# Antibody variants against a rhodanese domain-containing protein

A glutamate on a helix of the target, a rhodanese domain-containing protein, sits where both chains of an antibody Fv reach it with histidine, tryptophan and tyrosine side chains. More acidic residues and a few nonpolar ones surround it.

Target sequence: MKKSKFLLLIGLGVSMSLSTSLAYAEEAEAYRETKLGLYLSAEEAYELIQEDDSAVLIDVRDPIEIKFTGFAEPTDIHVPWVLADREQFDDKSETWPSKKNTGFESQVKAEIEALDVDQNDPIIVMCRSGATRSAPAVDVITDMGYSEVYSVTDGFEGSKLEDGDSGGVRAKDGWRNSGLPWSYKINPDVVWKPEN

Starting design: VH: QVQLVQSGAEVKKPGASVKVSCKAFGYTFTDRIMHWVRQAPGQGLEWVGWIFLVIGKTRYAQKFQGRVTMTRDTSISTAYMELSRLRSDDTAVYYCARRTDDLRDLSLGYWGQGTMVTVSS VL: DIQMTQSPSSVSASVGDRVTIACQASQSIKDDLNWYQQRPGKAPQLLIYKASSLHSGVPSRFSGSGSGTDFTLTINSLQPEDFATYYCQQYLGYPYTFGGGTKLEIK

Modelled complex:
Amino acid sequence: MKKSKFLLLIGLGVSMSLSTSLAYAEEAEAYRETKLGLYLSAEEAYELIQEDDSAVLIDVRDPIEIKFTGFAEPTDIHVPWVLADREQFDDKSETWPSKKNTGFESQVKAEIEALDVDQNDPIIVMCRSGATRSAPAVDVITDMGYSEVYSVTDGFEGSKLEDGDSGGVRAKDGWRNSGLPWSYKINPDVVWKPEN
Amino acid sequence: QVQLVQSGAEVKKPGASVKVSCKAFGYTFTDRIMHWVRQAPGQGLEWVGWIFLVIGKTRYAQKFQGRVTMTRDTSISTAYMELSRLRSDDTAVYYCARRTDDLRDLSLGYWGQGTMVTVSS
Amino acid sequence: DIQMTQSPSSVSASVGDRVTIACQASQSIKDDLNWYQQRPGKAPQLLIYKASSLHSGVPSRFSGSGSGTDFTLTINSLQPEDFATYYCQQYLGYPYTFGGGTKLEIK
């Protein structure tokens, strides 16, 4: 189809860019934008933590994810953004839906204040993959008055493999797959303890 | 194959500023923090600060706070260190340096060739 | 600031000798200490990190030891290329600080 000058120019540039961009975009899941627009990969986050002793790492995953997939060793705070709602069933996904941790704001505030984090200190927020949970958690913390709050774009587990026998398995990028320090051992001083 | 190539020697008068460049080859420039270290003639090494290249965040030794500015241009893989209000005791070789490839260690394994800055009246 | 004190400031030795260089921190730095070699007119090169770990490609005649405040670099069986200045550096805290250097000269 022969398009107008606008469409032809856009079509040509978009086609060439789309081919290259599609190859790069398919290597990682998209991440959700934040108010501050501050993002780090897991590797970049780790380097900042090593070079800035005021940096604070917050894990916002469900505790059960930590138990079975691991825990980043320099994690300072753990407060889940959402939890599996085991009293409900989602027919579409054929699993438990998530429910909001309604105490997230008060709990994360208490943890940040307990560590005497200054409003200009780096705060780094990590979830499973960076796709959905860390960004809104970052914005809640930003609204408390913190000015340097990062979302980790590839998360703890990273992105899904696209092809092969392990298609759909999270085994590329992310804290764990990048060779950063993690283990299946939890730090009882850090992990989230729900009231009750 | 990692290589850091710095700008050439500079002669400056007291009160002037100098901007030293450091161009990186053989790795993804923004993946690493860039450090700056100086060495006065016949003297030891002195850490000036670092720049976190992906976001431009900097940290300076207190001695240089207010006189040093570190920047980067990611499009040409180049880091910069600018030192203002130069004094004769700022005469030194200025090095850029990058950590080794071991992510668990803070050692500076890759160094530029150095840039001599001479401050004289 | 954490001060790093090296001794001696210079040492004369012959090829084949064993040389020991000391570094003392003004407070405990655990094992957060690096050693660098600098040949005349050249940039520093990393030798030892984390007090005792040999950097890739560094000959085994170099070794580091110590923890806390007292650290040692040892060079066994000196070679002609080892005549250089050696610096220790702490990285426990900012600013990162270096020792004053030890110049190793041919006797």

Every structure and every effect on binding described here is computed, not measured. Numbering runs sequentially along each chain rather than by an antibody scheme. Binder residues carry the prefix VH or VL, and residues without one belong to the target, like that glutamate, E51. Each step starts from the running best and is compared with it.

## Step 1: VH I33E

VH I33, in CDR-H1, lies against target E47 and E51 and hydrogen-bonds to E47 through its backbone. Replacing it with glutamate is predicted to destabilize the complex severely, so the starting design remains the running best.

The variant cannot be placed reliably on the target. The likely cause is a carboxylate pushed between two target glutamates, exchanging nonpolar contact for repulsion.

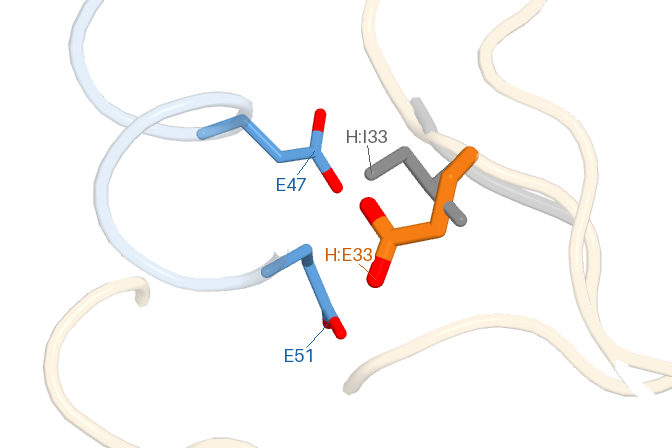
VH I33E laid onto the earlier pose, with the old side chain in gray, the new one in orange, and target E47 and E51 in blue. The close-ups each come from a single predicted structure, whose polar contacts are dashed; the discussion ignores those that don't recur across predictions.

## Step 2: VH K57R and VH L103T

VH K57, in CDR-H2, touches L48 and E148 and forms salt bridges with D52 and E148. VH L103, in CDR-H3, rests on E43 and L180. Together, the replacements are predicted to destabilize the complex strongly, and neither is kept.

No dependable pose emerges. Arginine keeps the charge but changes its geometry, while threonine is shorter and more polar than leucine. Either could be responsible.

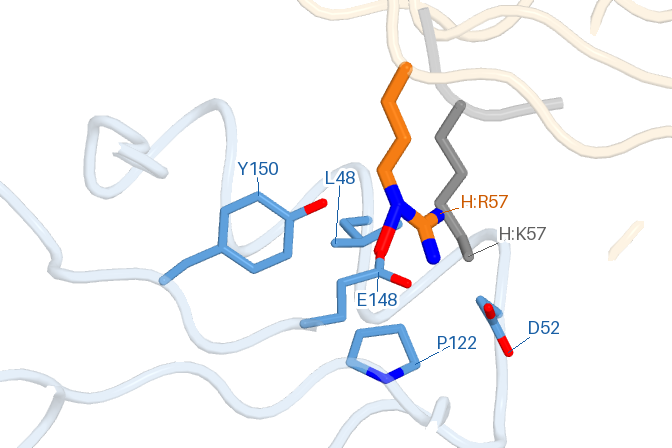
VH K57R with target L48, D52, P122, E148 and Y150.

## Step 3: VH V54N and VH I55V

In CDR-H2, VH V54 contacts E44 and its neighbor VH I55 contacts Y150. A large destabilization is predicted for the pair, leaving the running best unchanged.

The binding mode becomes uncertain. Asparagine puts a polar amide where a nonpolar side chain sat, and valine shortens the next side chain by one carbon. This step alone cannot separate their effects.

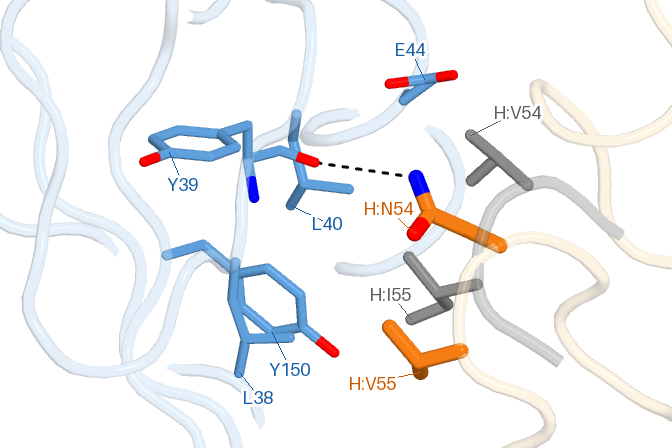
VH V54N and VH I55V with target L38, Y39, L40, E44 and Y150.

## Step 4: VH I33R and VH V54Y

Arginine replaces the isoleucine against E47 and E51, and tyrosine replaces the valine against E44. The combination is predicted to destabilize the complex greatly and is dropped.

There is no trustworthy pose from which to read contacts. A positive charge might seem suited to these glutamates, but both new side chains are much larger, so crowding at either position is plausible.

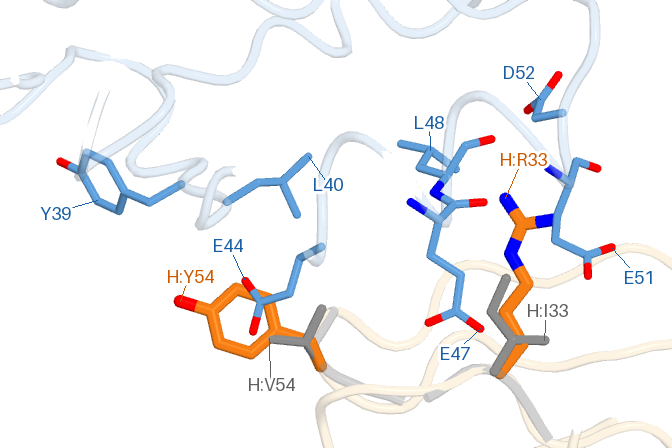
VH I33R and VH V54Y laid onto the earlier pose, among target residues including L40, E44, E47 and E51.

## Step 5: VH H35R

VH H35, in CDR-H1, hydrogen-bonds to E51. Arginine here is predicted to destabilize the complex, though less drastically than the preceding replacements, and histidine stays.

The modelled placement is again unreliable. Opposite charge seems insufficient: the long, flexible arginine may fail to present a hydrogen-bond donor where a ring can hold one.

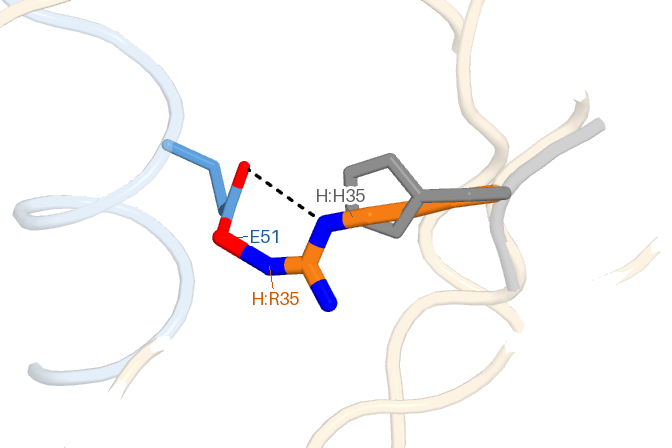
VH H35R with target E51.

## Step 6: VH I55V

The isoleucine against Y150 becomes valine, this time alone. The replacement is predicted to stabilize the complex and enters the running best.

VH V55 still touches Y150, so the contacts do not explain the gain. The result does suggest that the loss in step 3 comes from VH V54N, by itself or in combination.

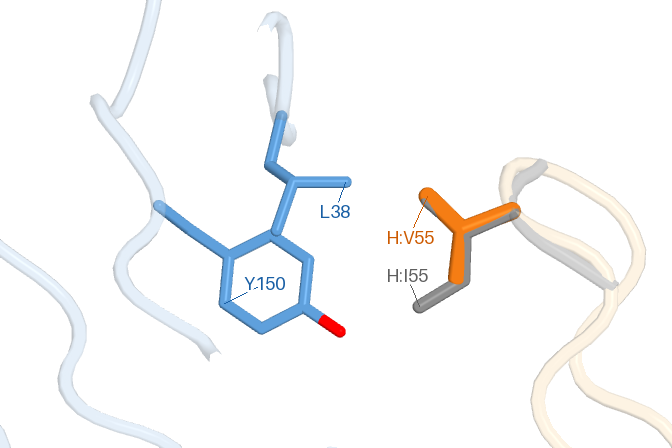
VH I55V with target L38 and Y150, the old binder laid onto the new pose.

## Step 7: VH D31S

VH D31, in CDR-H1, holds its negative charge close to that of E44. With serine, the prediction is a more stable complex, and the running best now carries VH D31S alongside VH I55V.

VH S31 sits against E44 and hydrogen-bonds to it, while VH R99 loses a hydrogen bond to Q50. The gain probably reflects relief of repulsion, since a neutral hydroxyl can approach a carboxylate that repels aspartate.

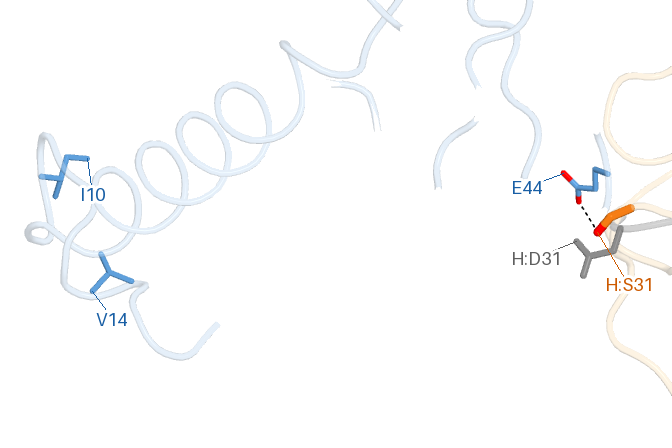
VH D31S with target E44, I10 and V14.

## Step 8: VH H35Y and VH R59I

VH H35 hydrogen-bonds to E51, and VH R59, in CDR-H2, forms a salt bridge with D52. Predicted stability is about the same after both are replaced, so the pair is not adopted.

VH Y35 keeps a hydrogen bond to E51 and also leans on it, whereas VH I59 only grazes E51 and D52. Other contacts shift: VH V54 reaches L40, for example, and VH S31 loses its hydrogen bond to E44. Both replacements may be harmless, or a gain from one may offset a loss from the other.

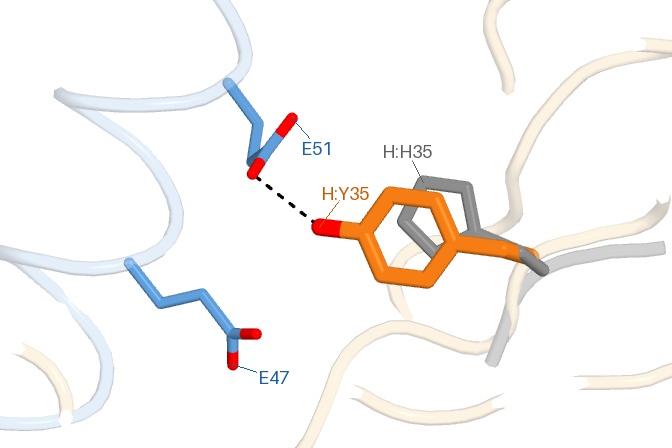
VH H35Y with target E47 and E51.

## Step 9: VH W50F and VH R99G

VH W50, in CDR-H2, lies against E51. In the running best, VH R99 of CDR-H3 touches E47 and forms a salt bridge with E51. Replacing both is predicted to destabilize the complex sharply, and the variant is set aside.

Its pose is too uncertain to interpret. Glycine removes a positive partner for the acidic helix and may loosen the loop, while phenylalanine offers less surface than tryptophan. Their shares of the loss are unknown.

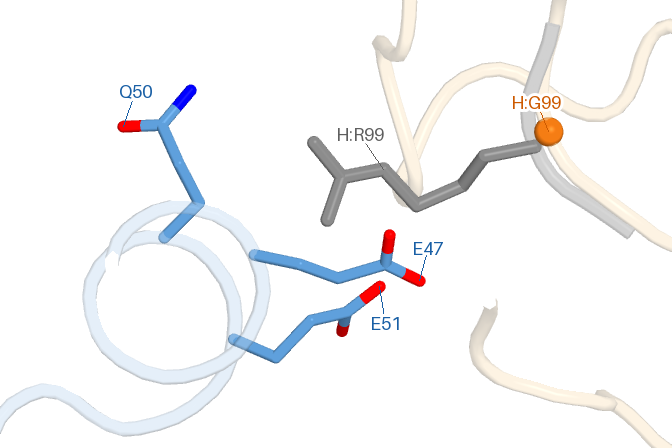
VH R99G laid onto the earlier pose, with target E47, Q50 and E51.

## Step 10: VH R32K and VH R59W

VH R32, in CDR-H1, rests on E47 and pairs with its charge, and VH R59 pairs with D52. These replacements leave predicted stability essentially unchanged, and the running best stands.

VH K32 preserves the contact and salt bridge with E47, but VH W59 finds no lasting partner. Among other shifts, the hydrogen bond to E44 passes from VH S31 to VH T30. Taken with step 8, this suggests that the salt bridge from VH R59 is dispensable, although it is never removed alone.

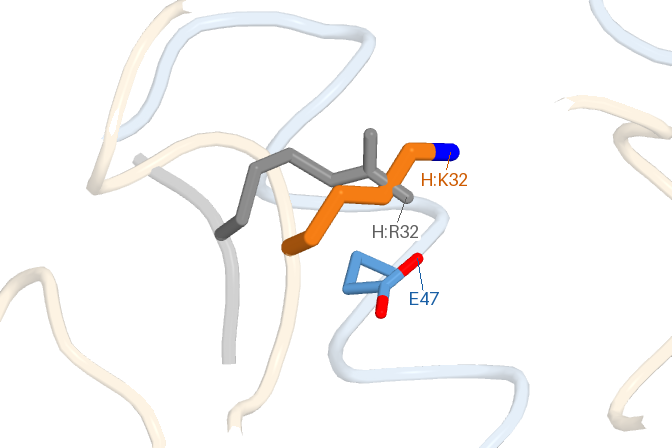
VH R32K with target E47.

## Step 11: VH S31N

Asparagine replaces the serine that touches and hydrogen-bonds to E44. The complex is predicted to be about as stable as before, and serine is retained.

VH N31 only brushes E44 and E47. Elsewhere, VH R99 regains its hydrogen bond to Q50 as VH R104 loses one. Since both neutral residues fare similarly, removing the negative charge probably matters more in step 7 than adding serine's hydrogen bond.

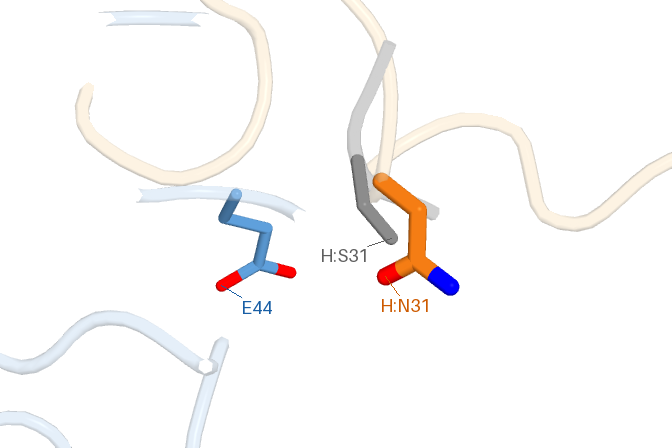
VH S31N with target E44, the old binder laid onto the new pose.

## Step 12: VH D101Q

VH D101, in CDR-H3, has no persistent contact with the target. Glutamine is predicted to destabilize the complex by a wide margin and is rejected.

VH Q101 has no steady partner on the target either, yet contacts disappear in CDR-H2: VH F52 no longer rests on E44, nor VH K57 on L48 and E148. The aspartate may help organize the binding loops, perhaps through nearby arginines, but the contacts reveal no mechanism.

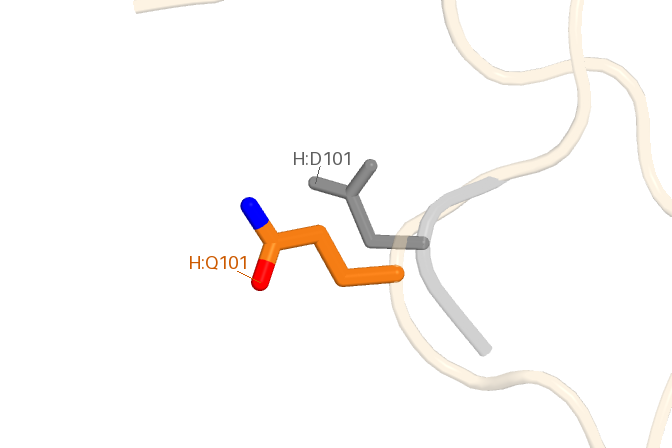
VH D101Q, with no target residue near enough to draw.

## Step 13: VH R104E

VH R104, also in CDR-H3, lies on P181 and makes a backbone hydrogen bond to Q50. Reversing its charge brings a large predicted destabilization, so arginine stays.

VH E104 makes only glancing contact with Y46, Q50 and P181, and neighboring VH L103 comes away from E43 and L180. The acidic surface probably repels the new carboxylate, displacing this stretch of the loop.

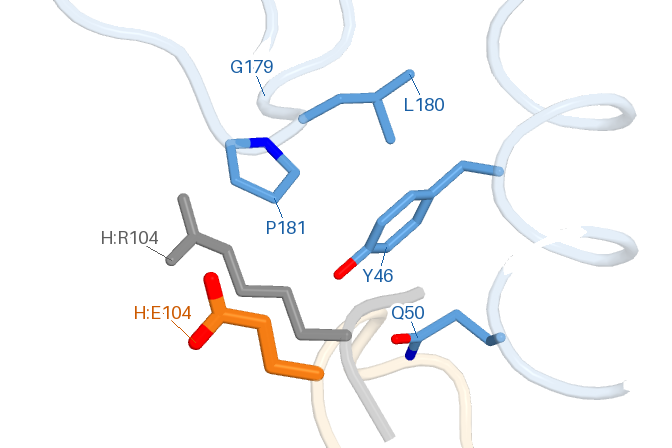
VH R104E with target Y46, Q50, G179, L180 and P181.

## Step 14: VH L53P and VL L92K

VH L53, in CDR-H2, makes no sustained target contact, and VL L92, in CDR-L3, just skims target D53. The pair is predicted to stabilize the complex strongly, and both join the running best.

Neither new residue touches the target consistently, so direct contacts leave the gain unexplained. Proline may stiffen CDR-H2 in a useful shape, and lysine may add longer-range attraction to the acidic surface. Neither can be credited separately.

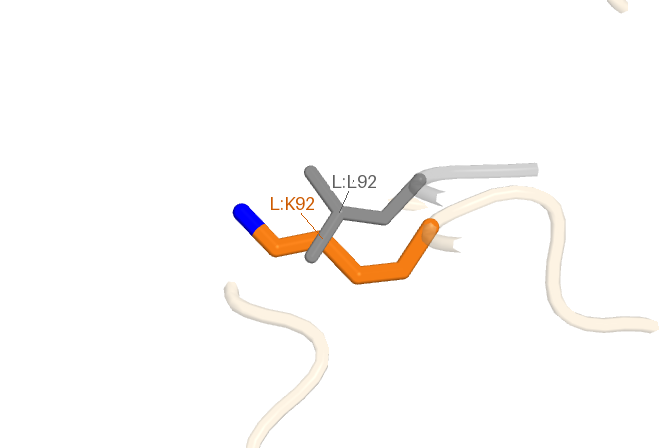
VL L92K, with no target residue near enough to draw.

## The best design

The best design overall carries VH D31S, VH L53P, VH I55V and VL L92K. It is predicted to form a far more stable complex than the starting design, and its interface is modelled with confidence.

Final design: VH: QVQLVQSGAEVKKPGASVKVSCKAFGYTFTSRIMHWVRQAPGQGLEWVGWIFPVVGKTRYAQKFQGRVTMTRDTSISTAYMELSRLRSDDTAVYYCARRTDDLRDLSLGYWGQGTMVTVSS VL: DIQMTQSPSSVSASVGDRVTIACQASQSIKDDLNWYQQRPGKAPQLLIYKASSLHSGVPSRFSGSGSGTDFTLTINSLQPEDFATYYCQQYKGYPYTFGGGTKLEIK

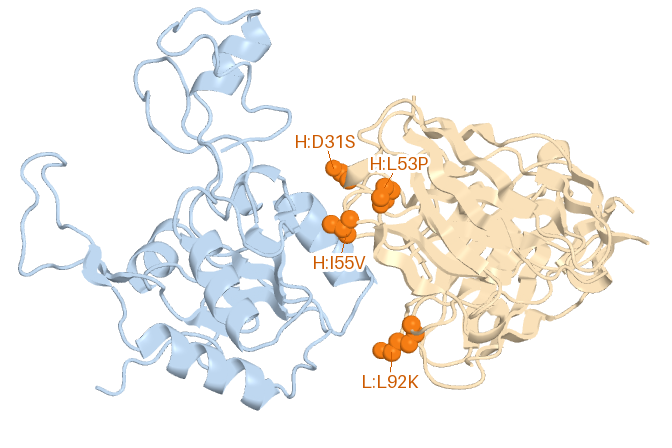
The whole final complex, with the target in pale blue, the binder in pale orange, and the side chains that differ from the start as orange spheres.

## What this target wants from a binder

The predictions favor hydrogen-bond donors and well-placed positive charges around the acidic helix. Target E51 takes hydrogen bonds from VH H35, VL Y94 and VL Y96, with VH W50 and VH L106 alongside. VH R99 pairs with E47 and E51, VH K57 with D52 and E148, and VH R32 with E47, a role lysine also appears to fill.

They also favor nonpolar side chains of fitting size: VH I33 against E47 and E51, VH F52 over L40 and L48, and compact VH V54 and VH V55 against E44 and Y150, respectively. VH L103 covers E43, Y46 and L180, beside VH R104 on P181. Facing E44, VH position 31 does better neutral and polar than acidic. Away from direct contact, the predictions favor keeping VH D101 and taking VH P53 and VL K92 together.

The clearest thing to avoid is negative charge facing the site, at VH positions 31, 33 or 104. Adding positive charge is no general remedy, however: arginine is predicted to destabilize the complex at VH position 35, as are the paired replacements that put it at VH position 33 or 57.